The target is a DUF4214 domain-containing protein from Archangium, and the sequence used here may cover just one of its domains.

Target sequence: MHRSCVRLLQVLIAAASLTPGLALAWNALDDNFFYVQTIYWDLLNRAPTRDELYGGFDYLEACGSDTSCQRARQLYMAQSVFDSPEHYNAQGLIPGHPQFQEVYVWRCYTGFLKRQPESTGFNFWLTYLQTTNNYGGVINGFLNSTEYRGHFGDP

The site is largely helical. It presents aromatic side chains (Trp26, Phe33, Phe34, Trp41, Tyr54 and Phe57) among polar and acidic ones such as Asp31, Gln37, Thr38 and Asp58. The binder is a 124-residue nanobody, numbered sequentially along its chain.

Starting design: QVQLVESGGGLVQAGGSLKVSCAASGRTFSTYYMAWFRQAPGKEREFVSGIERDGSTRYADSVKGRFTISRDNTKNTVSLQMDSLKPEDTAVYYCAASPGRIRFFGDLIQYRYWGQGTQVTVSS

Predicted starting complex, target first:
């Protein structure tokens, strides 16, 4: 009894009184077409080519409504772009260099969050990467962070 | 695949009105963001107007208040009513469709499907 009436009223009041992202409980990154474009702009500072855009879009859309599949493919795509020769060359990521992991973590902040890291967060991710060698885990942490998602709607 | 076919172009005097329409094939028409672009000779193709799945509309500043975009999901059509036409509105008008949320409305790569265009000529 309380749930239906109160929740419907709360949704209507929220939608009428808030910013679009907050009011609708949505995030633009959950639109696969927007996601592909955003990854290319964030990491490569350019639009995807037509093949990149529609190849990526179709790849993500093949998951249908399977949220696990969507999240896994989103991570795979972001990591593929992050680890591409184009991105490495543009950002000075040199595999095998003694500072490769430091530059990798630093670039996660500048690429996704559009800011320099603070020392606490930088040390956390660098230690994680040094101890686990899990580059996908670092990328996944940034993609799903409240700060990153907050750029595009509800986290 | 979606096919888009424009119609309704023609010659009209300045101050007049014209309606262009775009017929779309495919059962999923209602899921696309639909837009009109135009291209005058020697100029870049430019965004004119767009309409979301939910009916929300957008207009380029140069046509706001004079042009009205609408969609009919039962007929799979999008239309552009053009009033108070000026010689500067002379162009080929293209229908375009995007399968998802637009990041930059004027960026042509975001439109997967394009019609062949219909000519609109406004004489002074």
């Amino acid at each position: 009894m309380h749930r239906s009436c109160v929740r419907l009223l709360q949704v209507l009041i929220a939608a009428a009184s808030l910013t679009p992202g907050l009011a609708l409980a949505w995030n633009a990154l959950d639109d696969n077409f927007f996601y592909v474009q955003t990854i290319y702009w964030d990491l490569l500072n350019r639009a995807p080519t037509r093949d990149e855009l529609y190849g990526g879009f179709d790849y993500l859309e093949a998951c249908g409504s399977d949220t696990s599949c969507q999240r896994a493919r989103q991570l795979y795509m972001a990591q593929s772009v992050f680890d591409s020769p184009e991105h490495y060359n543009a950002q000075g990521l040199i595999p095998g260099h003694p500072q490769f992991q430091e530059v990798y973590v630093w670039r996660c902040y500048t690429g996704f969050l559009k800011r320099q890291p603070e020392s606490t967060g930088f040390n956390f991710w660098l230690t994680y990467l040094q101890t686990t060698n899990n580059y996908g885990g670092v990328i996944n942490g940034f993609l799903n962070s409240t700060e990153y998602r907050g750029h595009f709607g509800d986290p | 695949q979606v096919q888009l076919v424009e119609s309704g172009g023609g010659l009209v005097q300045a101050g007049g009105s014209l309606k262009v329409s775009c017929a779309a094939s495919g059962r999923t028409f209602s899921t696309y963001y639909m837009a009109w672009f135009r291209q005058a000779p020697g100029k870049e193709r430019e965004f004119v107007s767009g309409i979301e799945r939910d009916g929300s509309t957008r207009y380029a500043d140069s046509v706001k208040g004079r042009f009205t975009i609408s969609r009919d999901n039962t007929k799979n059509t999008v239309s552009l009513q053009m009033d108070s036409l000026k010689p500067e509105d002379t162009a080929v008008y293209y229908c375009a469709a995007s399968p998802g949320r637009i990041r930059f409305f004027g960026d042509l790569i975001q439109y997967r499907y394009w019609g062949q265009g219909t000519q609109v000529t406004v004489s002074s």

The nanobody initially engages the site through CDR3, using Pro99, Arg101, Arg103, Phe104 and the stretch from Ile109 to Arg112. Each mutant is built on the best design so far and compared with it. All structures and effects on binding are computed, not measured.

## Mutant 1: R101A and I102V

With R101A and I102V, the nanobody ranks far worse than the starting design. Binder Arg101 originally lies against target Trp26, Ala28, Asp31 and Phe34, with a backbone hydrogen bond to Asp31, whereas binder Ile102 makes no lasting contact. The mutant has no reliable pose, but alanine is probably too short to cover the same patch.

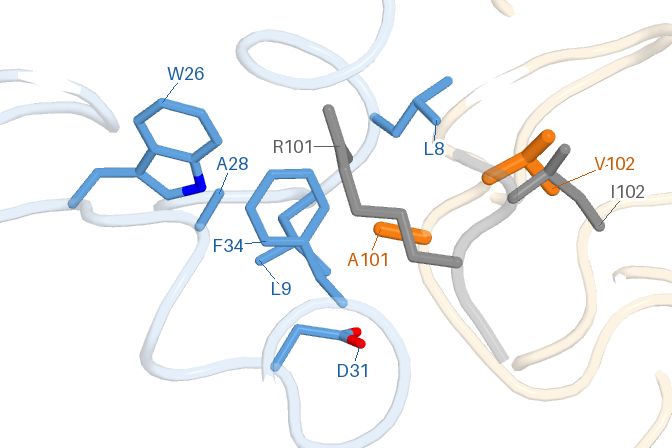
R101A and I102V near target Trp26, Ala28, Asp31 and Phe34, with old side chains in gray, new ones in orange and target residues in blue. These views use one predicted model apiece and draw its polar contacts as dashes; the description keeps to bonds found in a majority of the models.

## Mutant 2: I109H and R112I

Computed binding drops sharply with I109H and R112I. Beforehand, binder Ile109 rests on target Leu53, while binder Arg112 lies against Tyr54 and forms a salt bridge with Asp58. Histidine is more polar than the residue it replaces, and isoleucine cannot pair with aspartate. Either change could matter, and the new contacts are uncertain.

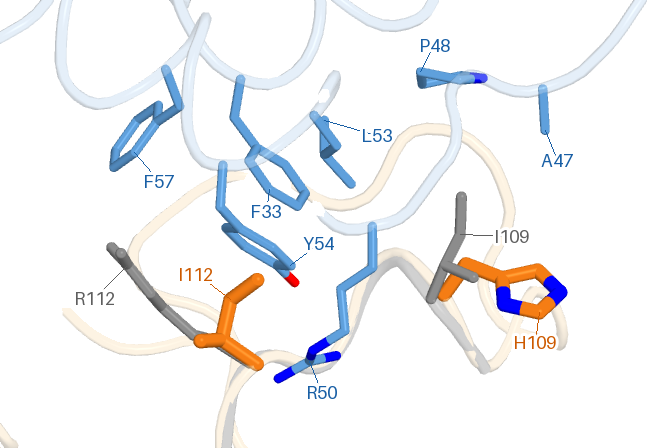
I109H and R112I laid onto the earlier pose, near target Arg50, Leu53 and Tyr54.

## Mutant 3: S98F and R101A

Combining S98F with R101A is computed to be highly unfavorable. Binder Ser98 only grazes target Phe33, and a phenyl ring needs much more room. No dependable pose emerges. Loss of the binder's Arg101 side chain, shared with mutant 1, is a plausible common cause.

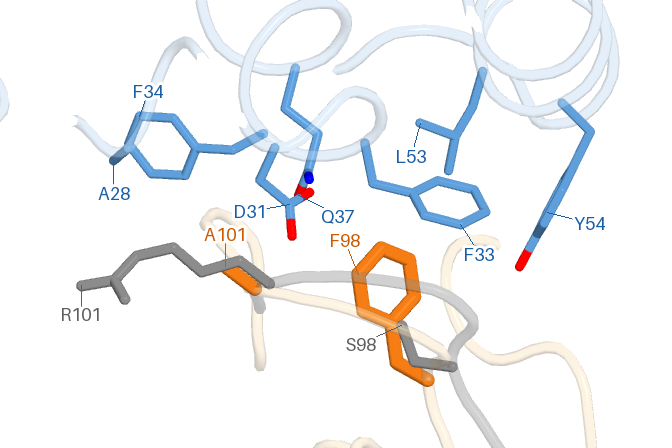
S98F and R101A with target Asp31, Phe33 and Phe34.

## Mutant 4: Q110M and R112W

The Q110M and R112W mutant is predicted to bind much more weakly. Binder Gln110 sits against target Phe33 and Gln37 and hydrogen-bonds to the latter. Methionine lacks its amide, and tryptophan lacks the charge that pairs binder Arg112 with target Asp58. These losses may explain the result, although the mutant cannot be placed reliably.

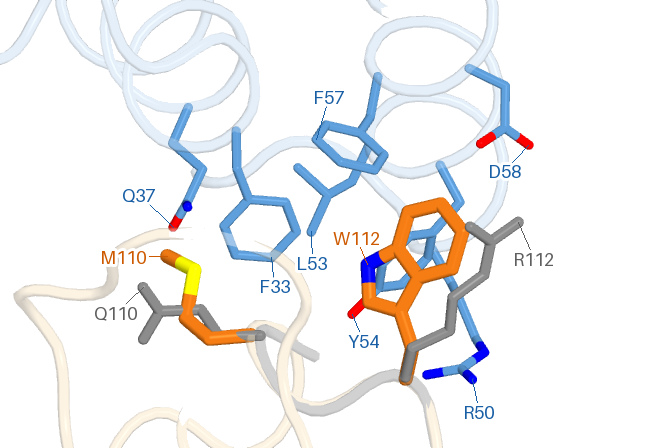
Q110M and R112W superimposed on the earlier pose, beside target Phe33, Gln37, Tyr54 and Asp58.

## Mutant 5: G100S and Y111F

G100S with Y111F ranks far worse. Binder Gly100 lightly brushes target Asp31 and Phe33, and binder Tyr111 has a backbone hydrogen bond to target Tyr54. These contacts do not explain so large a drop, and the new pose is unresolved. The loop may need glycine's conformational freedom or the tyrosine hydroxyl.

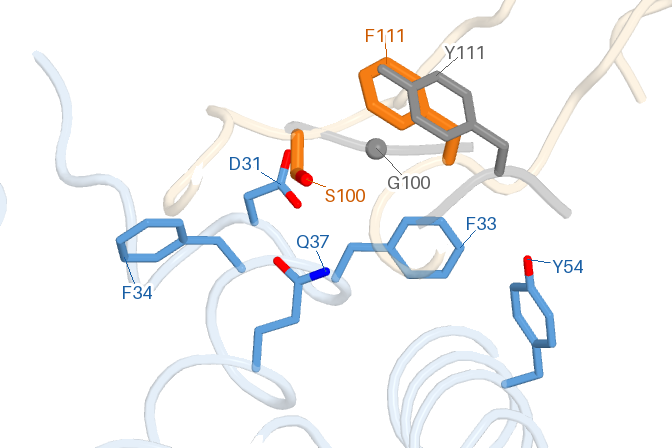
G100S and Y111F with target Asp31, Phe33 and Tyr54.

## Mutant 6: R103M and R112E

R103M and R112E send computed binding steeply down. Binder Arg103 lies along target Phe34, Gln37 and Trp41 and hydrogen-bonds to Thr38. Methionine keeps much of the length but none of the side-chain donors, while glutamate at binder position 112 could repel target Asp58. No trustworthy pose is available to check either idea.

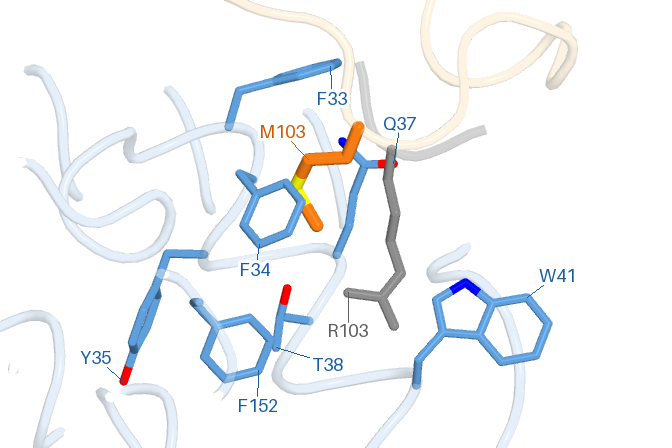
R103M laid onto the earlier pose, among target Phe34, Gln37, Thr38 and Trp41.

## Mutant 7: R103A and R112K

Much weaker binding is predicted for R103A with R112K. Alanine removes most of the side chain that reaches target Thr38 and Trp41. Lysine keeps a positive charge for target Asp58 but lacks arginine's flat guanidinium group. The pose is uncertain, so whether lysine alone would be tolerated remains open.

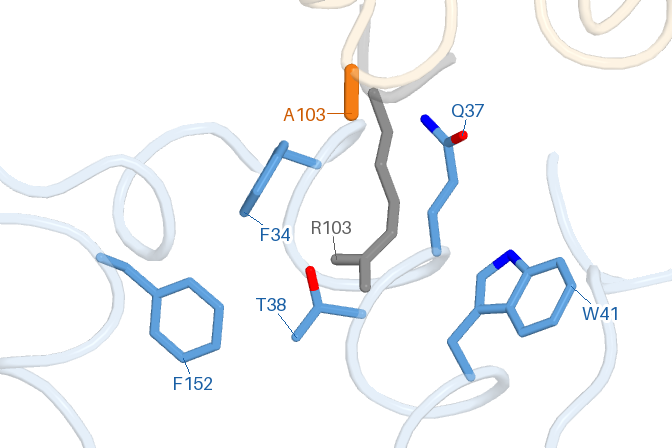
R103A on the earlier pose, facing target Phe34, Thr38 and Trp41.

## Mutant 8: R101Q and F104Y

The pair R101Q and F104Y is computed to be strongly unfavorable. Glutamine shortens and neutralizes the binder side chain beside target Trp26 and Asp31, and tyrosine adds a hydroxyl to the ring resting on target Trp41. Either might disturb the fit, and the mutant has no well-defined placement.

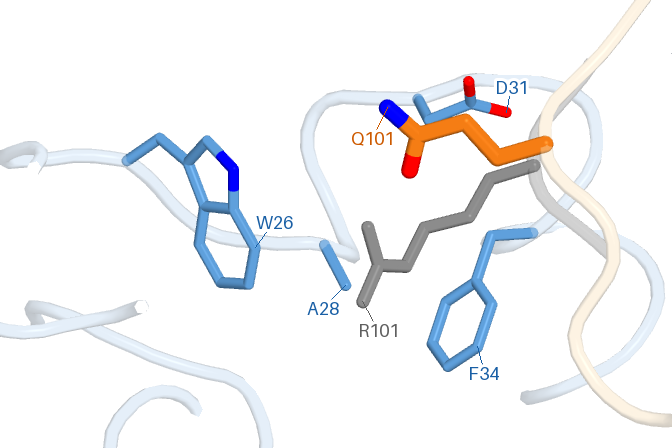
R101Q overlaid on the earlier pose, with target Trp26, Ala28, Asp31 and Phe34.

## Mutant 9: P99L and R112Q

After P99L and R112Q, the design ranks much worse. Binder Pro99 originally nestles against target Phe33, Tyr54 and Phe57. Leucine is also hydrophobic, but it is larger and restrains the backbone less, while glutamine cannot form the salt bridge to target Asp58. Both explanations are tentative without a credible pose.

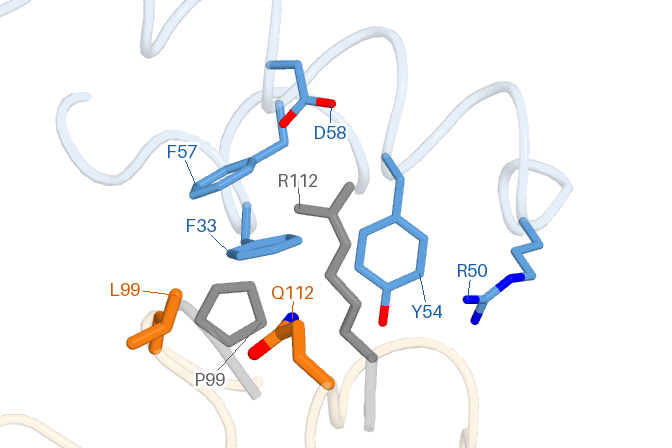
P99L and R112Q with target Phe33, Tyr54, Phe57 and Asp58.

## Mutant 10: G100L and R112Y

G100L and R112Y greatly lower computed binding. Leucine may crowd target Asp31 and Phe33, which the glycine only skims. Tyrosine could in principle stack on target Tyr54, but it offers no charge to Asp58. Where this mutant sits is unclear.

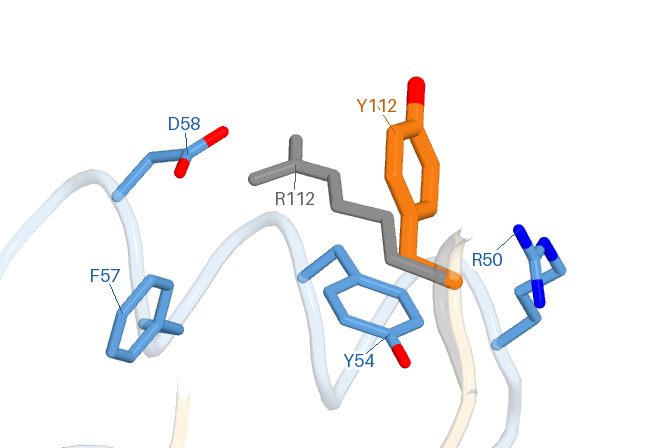
R112Y placed on the earlier pose, near target Arg50, Tyr54, Phe57 and Asp58.

## Mutant 11: F104L and I109V

The nanobody carrying F104L and I109V is predicted to bind far more weakly. Both mutations shrink a hydrophobic side chain, the first against target Trp41 and the second against target Leu53. The new contacts cannot be assigned, but the result suggests that size or shape matters at one or both positions.

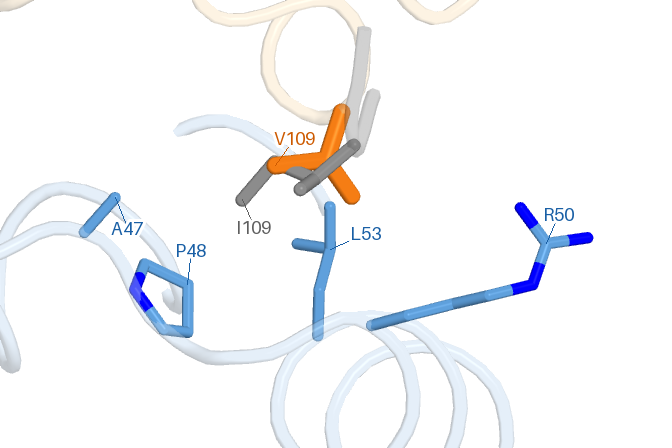
I109V with target Ala47, Pro48, Arg50 and Leu53.

## Mutant 12: I102V and Q110V

With I102V and Q110V, the design ranks far better, and both mutations are carried forward. Binder Val102 lightly touches target Phe34 and Gln37, where isoleucine had no persistent contact. Binder Val110 keeps the packing on target Phe33 and the backbone hydrogen bond to Tyr54, but gives up glutamine's hydrogen bond to Gln37. Elsewhere, binder Arg101 and Arg103 gain backbone hydrogen bonds to target Gln37, and binder Tyr111 loses its bond to target Tyr54.

One interpretation is that the compact valine at 110 frees target Gln37 to engage the loop backbone, although neither mutation is tested alone. The presence of I102V here also points to R101A as the likelier problem in mutant 1.

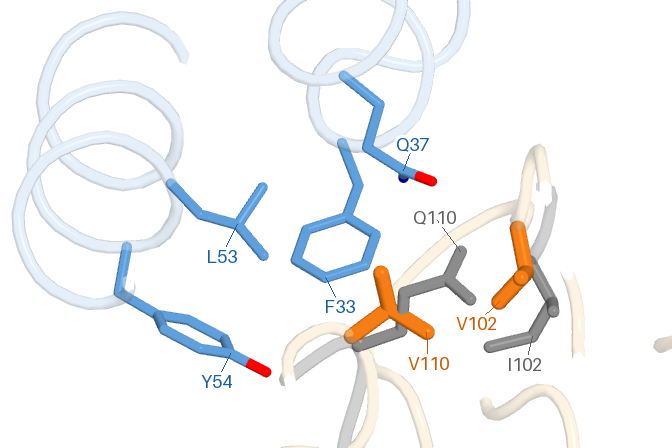
I102V and Q110V with target Phe33, Gln37, Leu53 and Tyr54.

## Mutant 13: P99E and R112D

Adding P99E and R112D to the best design so far is computed to be very unfavorable. Glutamate puts a charge where binder Pro99 meets target Phe33, Tyr54 and Phe57, and aspartate replaces the partner of target Asp58 with a like charge. No reliable pose results, but charge burial and repulsion are both plausible costs.

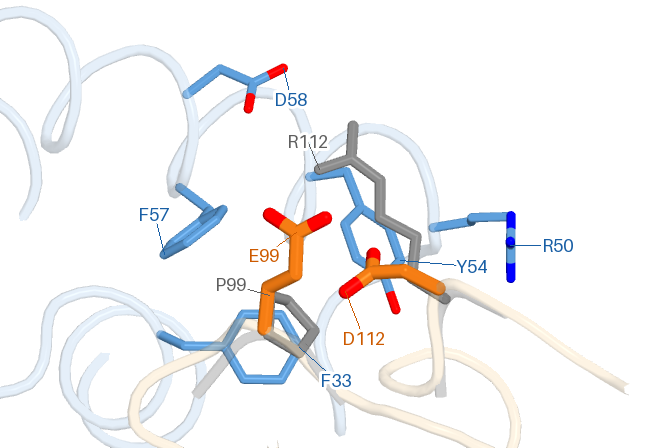
P99E and R112D laid onto the earlier pose, near target Phe33, Tyr54, Phe57 and Asp58.

## Mutant 14: F29S and R58N

Computed binding goes up with F29S and R58N, and this mutant becomes the best design so far. Binder position 29 lies in CDR1 and position 58 in CDR2, and neither contacts the target consistently before or after mutation. The contacts therefore do not explain the gain. An indirect effect of the smaller, neutral polar side chains on loop presentation is possible.

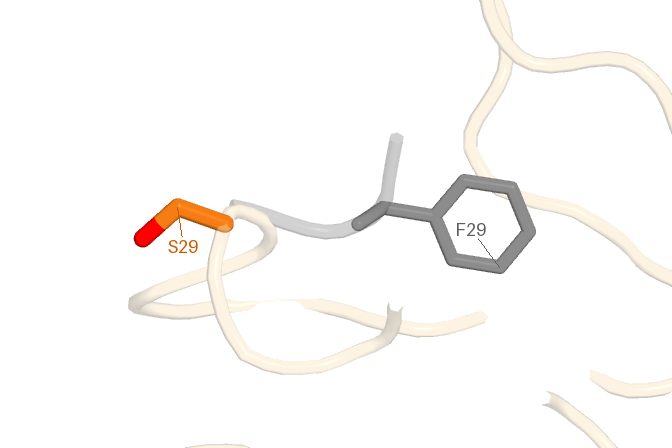
F29S with the old binder laid onto the new pose and no target residue close enough to draw.

## Mutant 15: R101S and F104A

R101S together with F104A ranks far worse. Binder Arg101 had covered target Ala28, Asp31 and Phe34, with backbone hydrogen bonds to Asp31 and Gln37, but serine merely grazes Phe34. Alanine at 104 scarcely reaches target Trp41. The pose shifts, and binder Arg103 loses its packing on target Thr38, suggesting that the larger side chains help seat the loop.

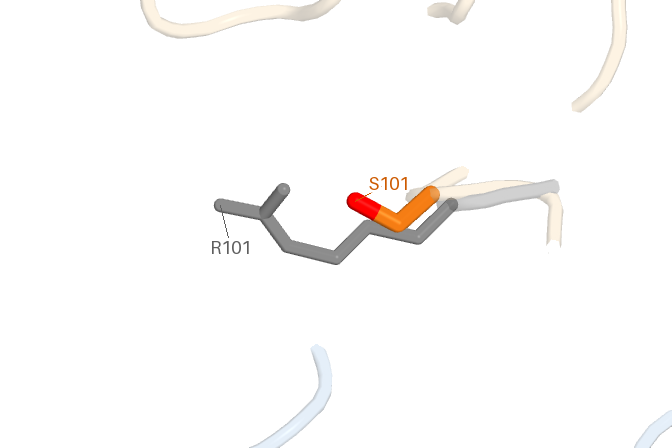
R101S with the old binder superimposed on the new pose and no target residue within drawing range.

## Mutant 16: R53K and F104P

Predicted binding is much weaker with R53K and F104P. Binder position 53, in CDR2, has no stable target contact as either arginine or lysine. Proline at 104 loses the contact with target Trp41, and the nanobody adopts a different pose. F104P is the likelier cause, since it both removes the aromatic ring and constrains the backbone.

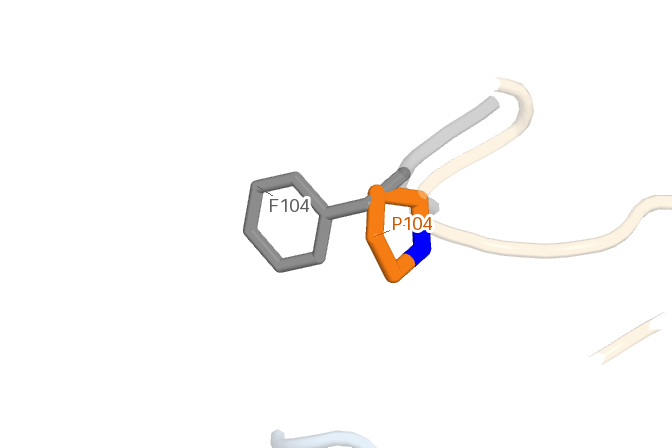
F104P with the old binder laid onto the new pose and no target residue near enough to show.

## Mutant 17: G100D and R101Y

G100D and R101Y produce a large fall in computed binding. Aspartate brings a negative charge close to target Asp31, while tyrosine removes the positive charge next to it. The pose is undetermined, but the result fits the earlier losses whenever binder Gly100 or Arg101 is replaced.

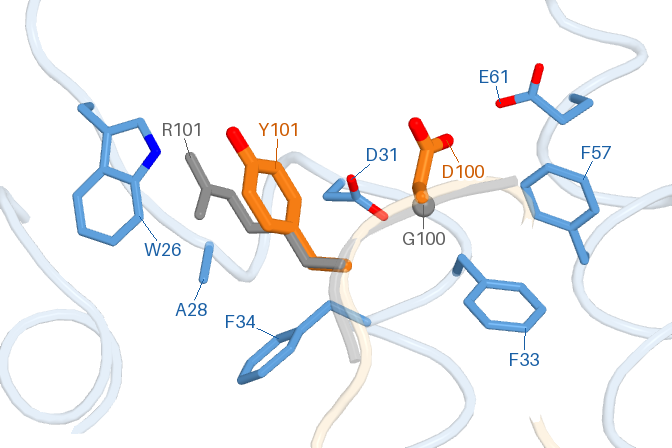
G100D and R101Y on the earlier pose, with target Trp26, Asp31, Phe33 and Phe34.

## Mutant 18: P99G and F104Y

The combination of P99G and F104Y ranks much worse. Binder Tyr104 still rests on target Trp41, but Gly99 loses proline's contacts with target Phe33 and Phe57. Binder Arg103 also stops packing on Trp41, and binder Val110 and Arg112 lose their backbone hydrogen bonds to target Tyr54. These scattered losses suggest that glycine loosens the loop, although the tyrosine may contribute.

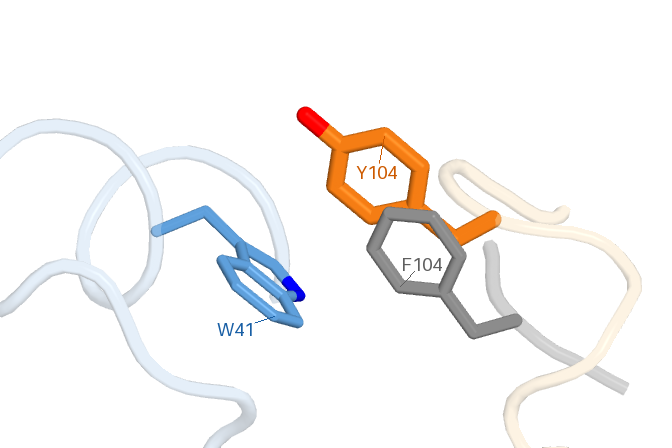
F104Y beside target Trp41.

## Final design and target preferences

The best design overall is mutant 14, which carries F29S, R58N, I102V and Q110V. It is predicted to bind far more tightly than the starting design, and its interface is modelled with confidence.

Final sequence: QVQLVESGGGLVQAGGSLKVSCAASGRTSSTYYMAWFRQAPGKEREFVSGIERDGSTNYADSVKGRFTISRDNTKNTVSLQMDSLKPEDTAVYYCAASPGRVRFFGDLIVYRYWGQGTQVTVSS

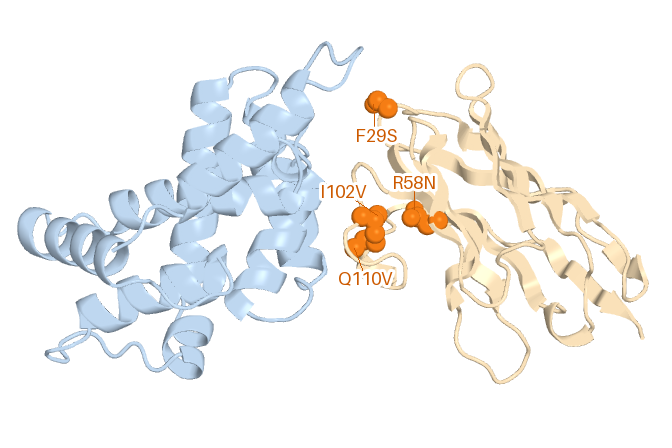
The final complex, with the target in pale blue, the binder in pale orange and side chains that differ from the start as orange spheres.

The predictions favor a CDR3 that covers the target's aromatic rings and places arginines beside its aspartates. Binder Arg101 lies on target Ala28, Asp31 and Phe34. Binder Arg103 spans target Phe34, Gln37, Thr38 and Trp41, hydrogen-bonds to Thr38 and forms a salt bridge with Asp42. Binder Arg112 rests on target Tyr54 and pairs with Asp58.

Among the nonpolar binder positions, the favored residues are a rigid proline at 99 against target Phe33 and Phe57, phenylalanine at 104 against Trp41, isoleucine at 109 against Thr49 and Arg50, and a compact valine at 110 against Phe33, Gln37 and Leu53, accompanied by valine at 102. Backbone hydrogen bonds to target Asp31, Gln37 and Tyr54 complete the interface.

Because the mutations come in pairs, these individual preferences are inferences. Taken together, the predictions argue against replacing the interface arginines, Pro99 or Gly100, shrinking or hydroxylating the ring at 104, and putting acidic side chains near target Asp31 or Asp58.